The binder covers a patch of mixed character on its target, a Rap1a immunity protein domain-containing protein from Paraburkholderia. Helices and loops form this surface, where hydrophobic side chains lie among asparagines and glutamines.

Target sequence: MAVFATQIEGLKMRVSKFALALLTACFTLNASAEMTAAQYKLWAHTDNNSVYAAYITGTINALGWANGDLVSKKRPPLFCPPQNLAIGNQNVYPLLDQFFTNHPSISDDFPIGLAILRTLQAAFPC

The starting design is an 87-residue minibinder: GHRYTADYDIRRVDDGLELDADIRRDDGNEAELVARIRDDGVINILRFKMYNKNDDDDDDDVDRFTRESLRFAFDELKEEYERERRQ

Predicted complex (target, then binder):
Amino acid sequence: MAVFATQIEGLKMRVSKFALALLTACFTLNASAEMTAAQYKLWAHTDNNSVYAAYITGTINALGWANGDLVSKKRPPLFCPPQNLAIGNQNVYPLLDQFFTNHPSISDDFPIGLAILRTLQAAFPC
Amino acid sequence: GHRYTADYDIRRVDDGLELDADIRRDDGNEAELVARIRDDGVINILRFKMYNKNDDDDDDDVDRFTRESLRFAFDELKEEYERERRQ
């Protein structure tokens, strides 16, 4: 008896929850996972930048693993750093900053992952 | 190609050798570079700034100046690091 009355109220709640879920999904679909040049320039050098630093560290690590995989298969690596250079945020930030200065036509929405790759290729070609 | 000149110094710091360089290209382009090689052999770039005289973009030319500047600095640092270790 009371179960079916609860179902009707639950349906109204489900319609409301469905609309909210659609709005949330739309916002998440519009939120790019890709960090941009503009976001880097605004946030990478601030004290409250841990999310952006982790993004850049993850990108650098992925590129390093891609290089290692290519070398293990006797294929050309993406870039050729000196053996002594630890490729991490400390070394990438000065190079990346200068890359944007050197290429002022690059748009604010340019993907930072591609900028990092281009920076490393410009500095350490094969 | 271009001719490069460099005004640089390498000095001993607490945990390694530090290079401070001003690299000039024959067209007036300039690079300022500070790099360190730690006693464990790890290289860090502390500063890298380029001052390009011409605003006509040639991406290959700018990239060549970048890599030649870094190659110079790393070669000089590694040479001094190896020389210090032979003592």
């Amino acid at each position: 008896m009371a179960v079916f009355a609860t179902q009707i109220e639950g349906l109204k709640m489900r319609v409301s929850k469905f609309a909210l879920a659609l709005l949330t999904a739309c916002f998440t679909l519009n939120a790019s996972a890709e960090m941009t040049a503009a976001q880097y320039k605004l946030w990478a050098h601030t004290d409250n930048n841990s999310v952006y630093a982790a993004y850049i560290t993850g990108t650098i690590n992925a590129l390093g693993w891609a290089n290692g995989d290519l070398v293990s298969k006797k294929r050309p690596p993406l870039f050729c750093p000196p053996q002594n250079l630890a490729i991490g945020n400390q070394n990438v930030y000065p190079l990346l900053d200068q890359f944007f200065t050197n290429h002022p036509s690059i748009s604010d929405d340019f993907p930072i992952g591609l900028a990092i790759l281009r920076t490393l290729q410009a500095a350490f070609p094969c | 190609g271009h001719r490069y000149t460099a005004d640089y110094d390498i000095r001993r710091v607490d945990d390694g050798l530090e290079l401070d360089a001003d690299i000039r290209r024959d067209d007036g382009n300039e690079a300022e570079l500070v790099a360190r090689i730690r006693d464990d052999g790890v290289i860090n770039i502390l500063r890298f700034k380029m001052y390009n005289k011409n605003d006509d973009d040639d991406d290959d030319d700018v990239d060549r100046f970048t890599r030649e500047s870094l190659r110079f600095a790393f070669d000089e640092l590694k040479e001094e690091y190896e020389r210090e270790r032979r003592q």

The binder's fourth strand runs from the target's loop at N84 and L85 along the helix carrying N91, L95 and Q98. The binder's helix lies alongside, reaching from the target's H103, past A123, to P82. Throughout, residues numbered 82 or higher are the target's, and the rest are the binder's. All structures and binding effects here come from computation, and none has been measured. Each trial alters the running best, which at first is the starting design.

Would D63T strengthen how the binder grips the target?

Prediction: No, it weakens the grip, and the starting design stays. This helix position rests against the target's A122 as either aspartate or threonine, but with threonine, D59 no longer nestles against H103 and R67 leaves A123. Threonine branches close to the backbone and suits helices poorly, which may unsettle its neighbours.

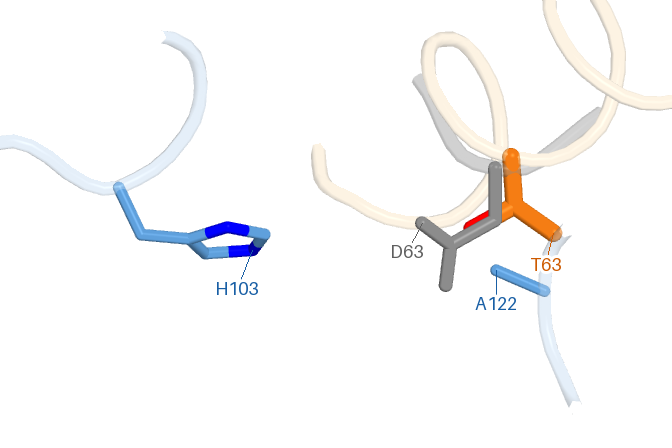
D63T is shown near the target's H103 and A122, with the old side chain gray, the new one orange and target residues blue. Only one of the repeated predictions is pictured each time, with dashes for its possible hydrogen bonds; the text follows the consensus of the predictions, so the two can differ.

Is I43V+F48N worth making?

Prediction: Probably not; binding falls, and the pair is dropped. On the strand, I43 lies against the target's N84 and L85, and F48 against L95 and Q98. The variant cannot be placed reliably on the target. Both changes remove hydrophobic surface, a plausible cause, though their shares cannot be separated.

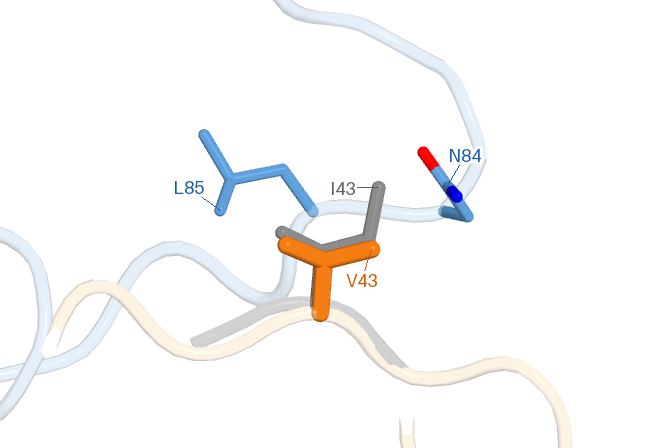
I43V is shown with the target's N84 and L85.

How does I43L+M50Q affect the binder's affinity for the target?

Prediction: Affinity increases, and this becomes the running best. L43 keeps the backbone pairing with the target's N84 and the contact with L85, but not the hydrogen bond to N91. Q50 holds Q98 as methionine did, while letting go of N102. Elsewhere, L70 trades A123 for F124, and F48 leaves L95. Glutamine may suit these amide-rich surroundings better than methionine, but neither change can claim the gain alone.

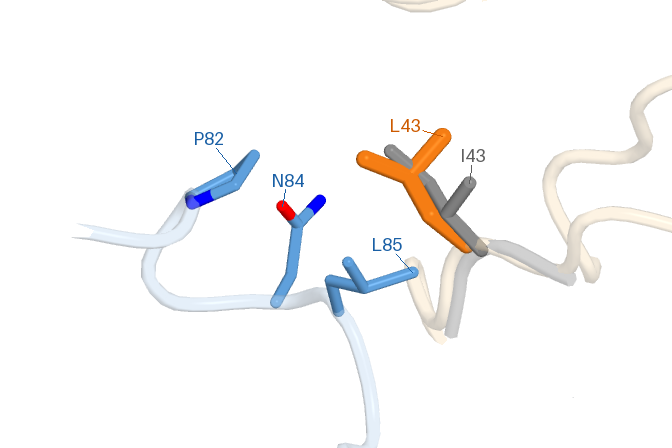
I43L is shown with the target's P82, N84 and L85.

Would L43M+I45V tighten the grip?

Prediction: No, it weakens it greatly, and the pair is discarded. L43 sits against the target's N84 and L85, while I45 covers P94 and L95 and makes a backbone hydrogen bond to N91. No dependable bound arrangement emerges for the variant. Both replacements are hydrophobic, so shape probably matters too: methionine is more flexible, and valine has less reach.

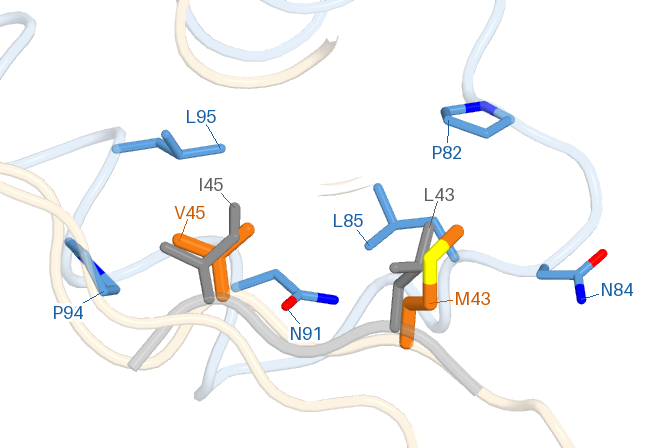
L43M+I45V is shown with the target's P82, N84, L85, N91, P94 and L95.

What about F74H: is it worth it?

Prediction: Probably not; binding falls steeply, so phenylalanine stays. From the helix, F74 reaches a hydrophobic cluster formed by the target's P82, L85 and F124. With histidine, the binder's placement becomes uncertain. A smaller, polar ring is probably a poor partner for side chains that offer it no hydrogen bonds.

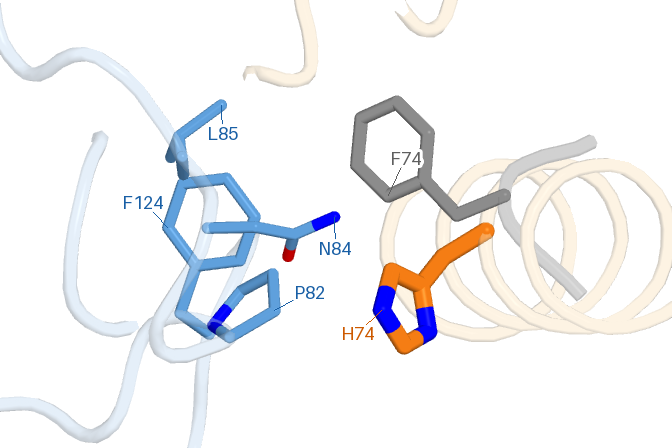
F74H is shown with the target's P82, N84, L85 and F124.

What does L70Y do to affinity?

Prediction: Affinity decreases sharply, and leucine is retained. L70, a helical turn from F74, fits against the target's L95 and F124. The tyrosine variant yields no trustworthy complex. Its rigid ring and hydroxyl are likely too bulky or too polar for this space.

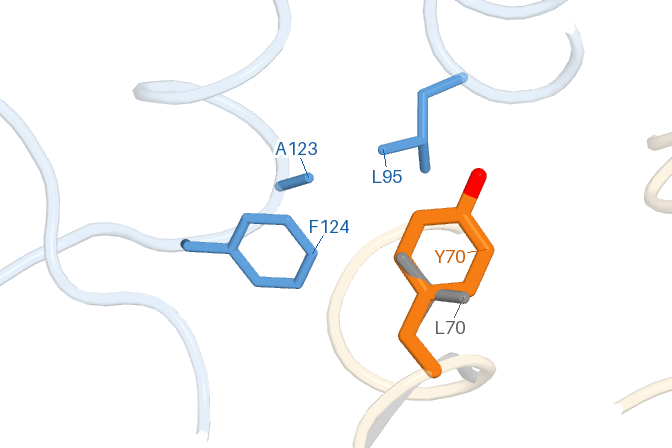
L70Y is shown with the target's L95, A123 and F124.

Would D55P give the binder a firmer hold?

Prediction: Yes, it strengthens binding, and the change joins the running best. Position 55 lies in the loop between strand and helix, and neither residue there keeps in contact with the target. The visible difference is that L70 regains A123. Proline may stiffen the loop, or removing a charge may ease repulsion in this aspartate-rich stretch; the contacts do not settle it.

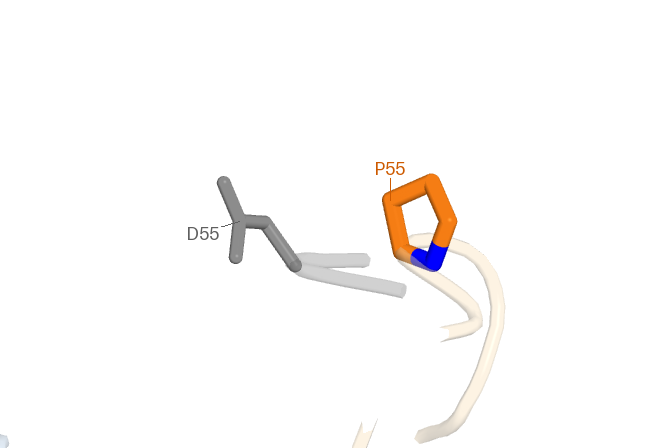
D55P is shown, with no target residue close enough to be drawn.

Is there a case for N52L?

Prediction: Probably not; binding drops a long way, and asparagine stays. In the running best, N52, in the same loop, hydrogen-bonds to the target's N102. Leucine only grazes that residue, and T66 loses its own hydrogen bond to it, although Q50 gains one. Leucine is close to asparagine in size but has no amide, which points to the lost polar pairing as the cause.

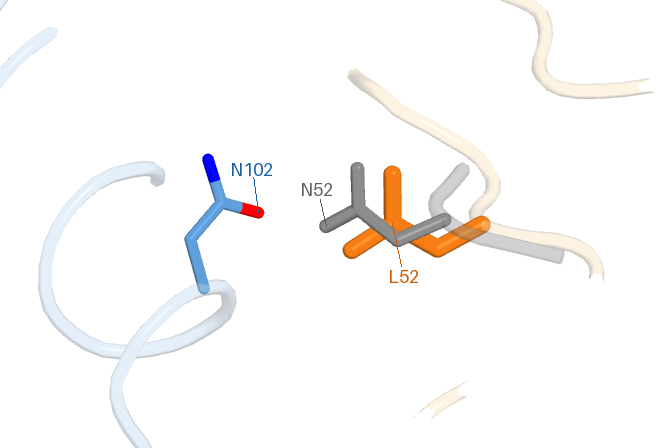
N52L is shown with the target's N102.

How does affinity respond to L43Y+I45W?

Prediction: Affinity decreases, and the pair is set aside. Y43 extends the backbone pairing to the target's A86 but loses P82. W45 lies against Q90, giving up isoleucine's contacts with L85, P94 and L95 and its hydrogen bond to N91. V42 and L46 pick up contacts, while G41 loses its bond to N84. The large rings seem to reseat the strand, and the new contacts apparently do not repay the old.

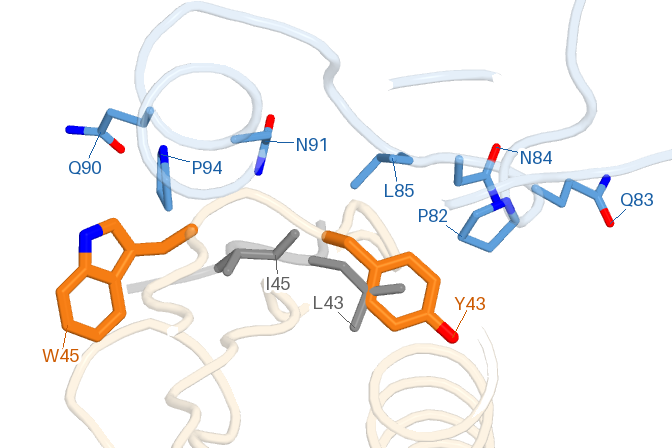
L43Y+I45W is shown with the target's P82, Q83, N84, L85, Q90, N91 and P94.

Would V42E+N44L strengthen the grip?

Prediction: Yes, it strengthens binding, and both changes enter the running best. These strand positions flank L43 at the fringe of the interface. Position 42 skims the target's N84 and A86 before and after, while position 44 goes from brushing L85 and N91 to brushing Q90 and N91. Such light contacts do not explain the gain, and neither change is tested alone.

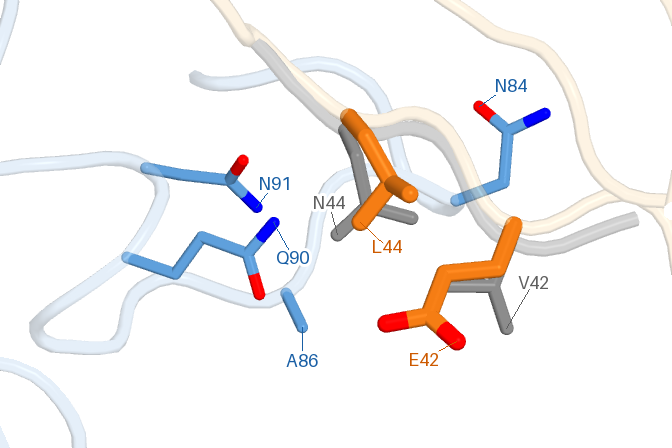
V42E+N44L is shown with the target's N84, A86, Q90 and N91.

Does F74W earn a place?

Prediction: Probably not; binding falls, so F74 remains. Phenylalanine now touches the target's P82 and L85, whereas tryptophan keeps only P82, and L70 also loses F124. The larger ring seems to fit the cluster less well. Taken with histidine, this suggests that being aromatic is not enough, and that size and polarity both count.

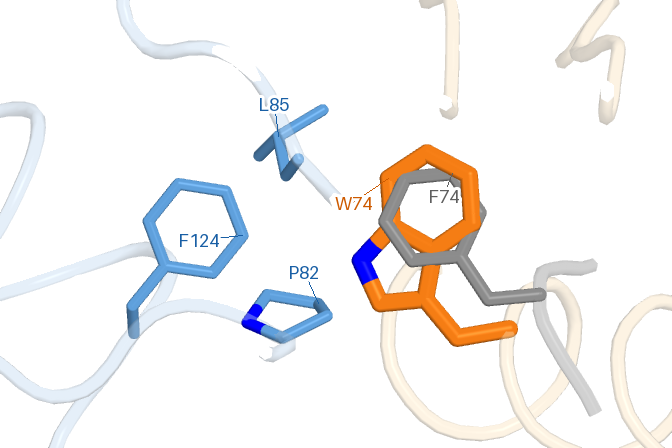
F74W is shown with the target's P82, L85 and F124.

What is the effect of L44Y+Q50L on affinity?

Prediction: Affinity decreases greatly, and neither change is kept. Y44 settles against the target's A86, and L50 retains glutamine's contact and backbone bond with Q98. The losses lie elsewhere: I45 leaves L85, and the hydrogen bonds from N52 to N102 and from D63 to H103 disappear. Either change could be disturbing these neighbours.

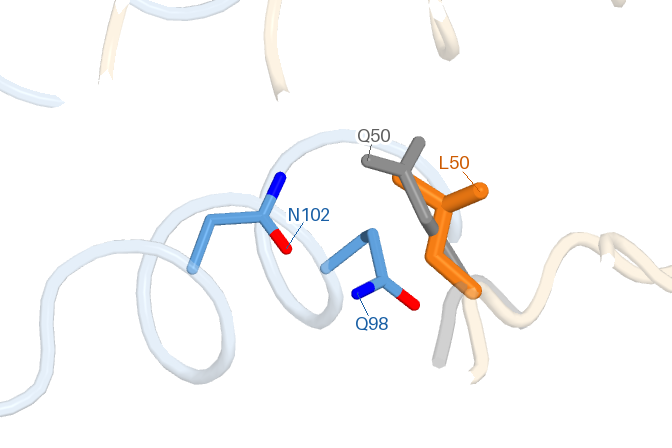
Q50L is shown with the target's Q98 and N102.

Would I45S improve the binder's hold?

Prediction: No, it weakens the hold severely, and isoleucine stays. I45 spans the target's L85, P94 and L95, with its backbone bond to N91. The serine variant finds no convincing position on the target. Serine could in principle make the same backbone bond, so the missing hydrophobic side chain is the likelier explanation.

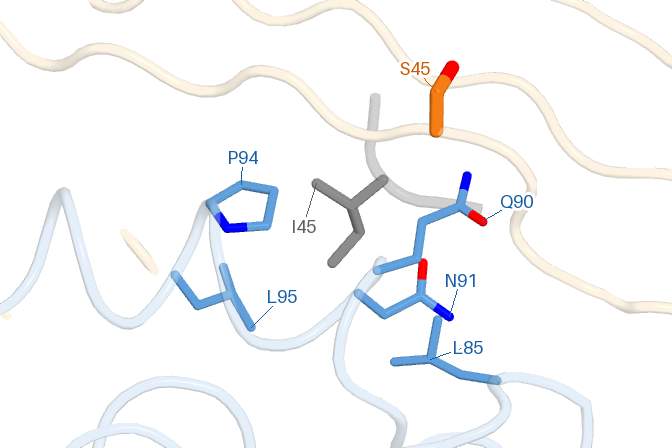
I45S, laid onto the earlier design's pose, is shown with the target's L85, Q90, N91, P94 and L95.

Is L43H+Q50L a worthwhile pair?

Prediction: Probably not; binding falls heavily, and the running best stands. The binder moves on the target. H43 touches A86 instead of P82, N84 and L85, and L44 takes over the backbone pairing, with N84 and A86. L50 keeps only the backbone bond to Q98. R38 gains a hydrogen bond to Q90, but G41 and I45 lose their backbone bonds, and I45 leaves L85. The strand appears to slip out of register, perhaps because histidine fits leucine's hydrophobic site poorly, though Q50L may contribute.

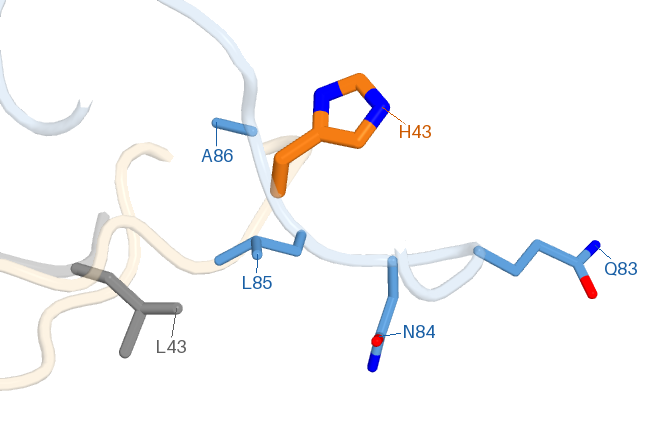
L43H is shown with the target's Q83, N84, L85 and A86, with the old binder laid onto the new pose.

Where does L46S+Q50H leave affinity?

Prediction: Affinity decreases steeply, and the pair is dropped. Strand position 46 is peripheral, brushing the target's Q90 as leucine and P94 as serine. H50 holds Q98 much as glutamine does. However, N52 and T66 both lose their hydrogen bonds to N102, and R67 leaves A123. The echo of N52L suggests that the bonds to N102 matter, though either change might be what breaks them.

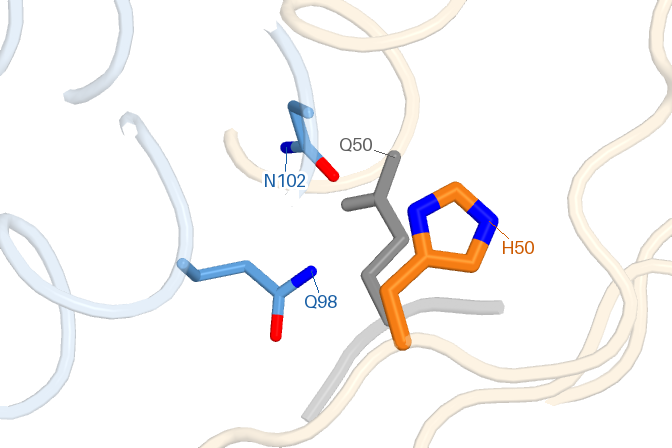
Q50H is shown with the target's Q98 and N102.

Would V62N make the grip stronger?

Prediction: No, it weakens the grip, so valine stays. V62, in the helix, leans on the target's N102. Asparagine keeps that contact and adds a hydrogen bond involving backbone, while D63 gains contact with H103 and L70 loses A123. The new bond may not repay the cost of stripping water from an amide, or of placing asparagine in a helix.

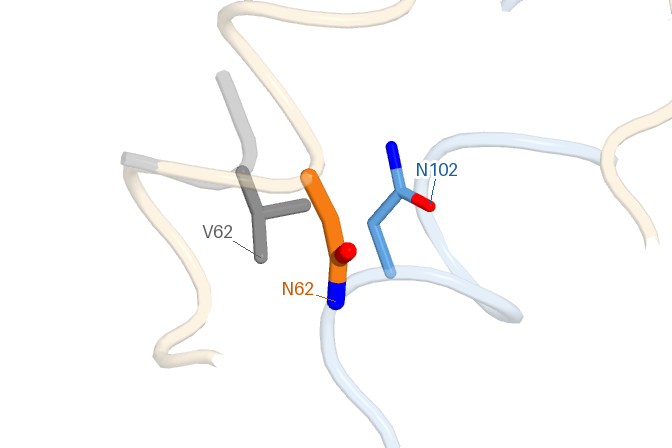
V62N is shown with the target's N102.

How about L44F+F74D: would it pay off?

Prediction: Probably not; binding falls sharply, and neither change is carried forward. L44 only skims the target's Q90 and N91, whereas F74 sits against P82 and L85. The variant has no well-defined placement. A charge in that hydrophobic cluster is the natural suspect, in line with F74H, but L44F cannot be cleared.

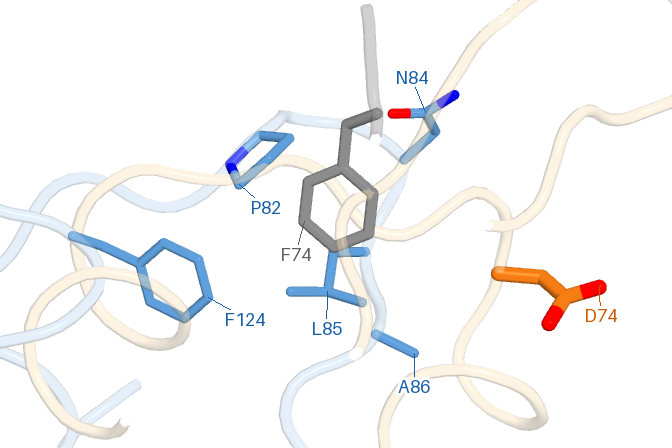
F74D, laid onto the earlier design's pose, is shown with the target's P82, N84, L85, A86 and F124.

How does L43I+L44I affect affinity?

Prediction: There is no discernible effect, and the running best is unchanged. I43 keeps the target's N84 and L85, giving up P82 but recovering the backbone bond to N91. I44 makes fuller contact with Q90. Isoleucine matches leucine in size and suits strands well, so these small trades plausibly cancel.

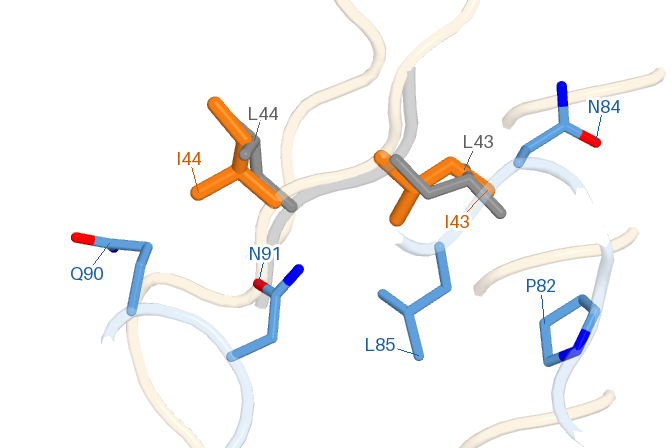
L43I+L44I is shown with the target's P82, N84, L85, Q90 and N91.

The best design overall carries V42E+I43L+N44L+M50Q+D55P. It is predicted to bind far better than the starting design, and its interface is modelled with confidence.

Final sequence: GHRYTADYDIRRVDDGLELDADIRRDDGNEAELVARIRDDGELLILRFKQYNKNPDDDDDDVDRFTRESLRFAFDELKEEYERERRQ

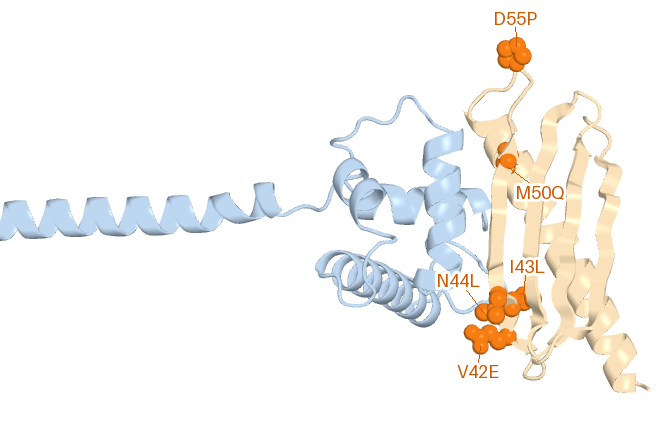
The whole final complex is shown with the target pale blue, the binder pale orange and the side chains that differ from the start as orange spheres.

So what does this target want from a binder? The predictions favor a strand held in register by backbone hydrogen bonds, from the binder's G41, L43, I45 and Q50 to the target's N84, N91 and Q98. Beside these, they favor closely fitted hydrophobic side chains over the target's P82, L85, P94, L95 and F124: leucine or isoleucine at 43, isoleucine at 45, leucine at 70 and phenylalanine at 74.

Toward the target's N102 and H103, they favor polar partners, with N52 and T66 bonding to the former and D59 and D63 to the latter, while V62 supplies nonpolar contact. Glutamine at 50 and phenylalanine at 48 meet Q98. They also favor proline at loop position 55 and the pairing of E42 with L44, although these make little or no contact.

The predictions argue against polar residues or oversized rings at 43, 45, 70 and 74, against trimming those side chains, and against changes that cost N52 its bond to N102. An added contact or hydrogen bond is not enough to raise predicted affinity when the existing fit is disturbed.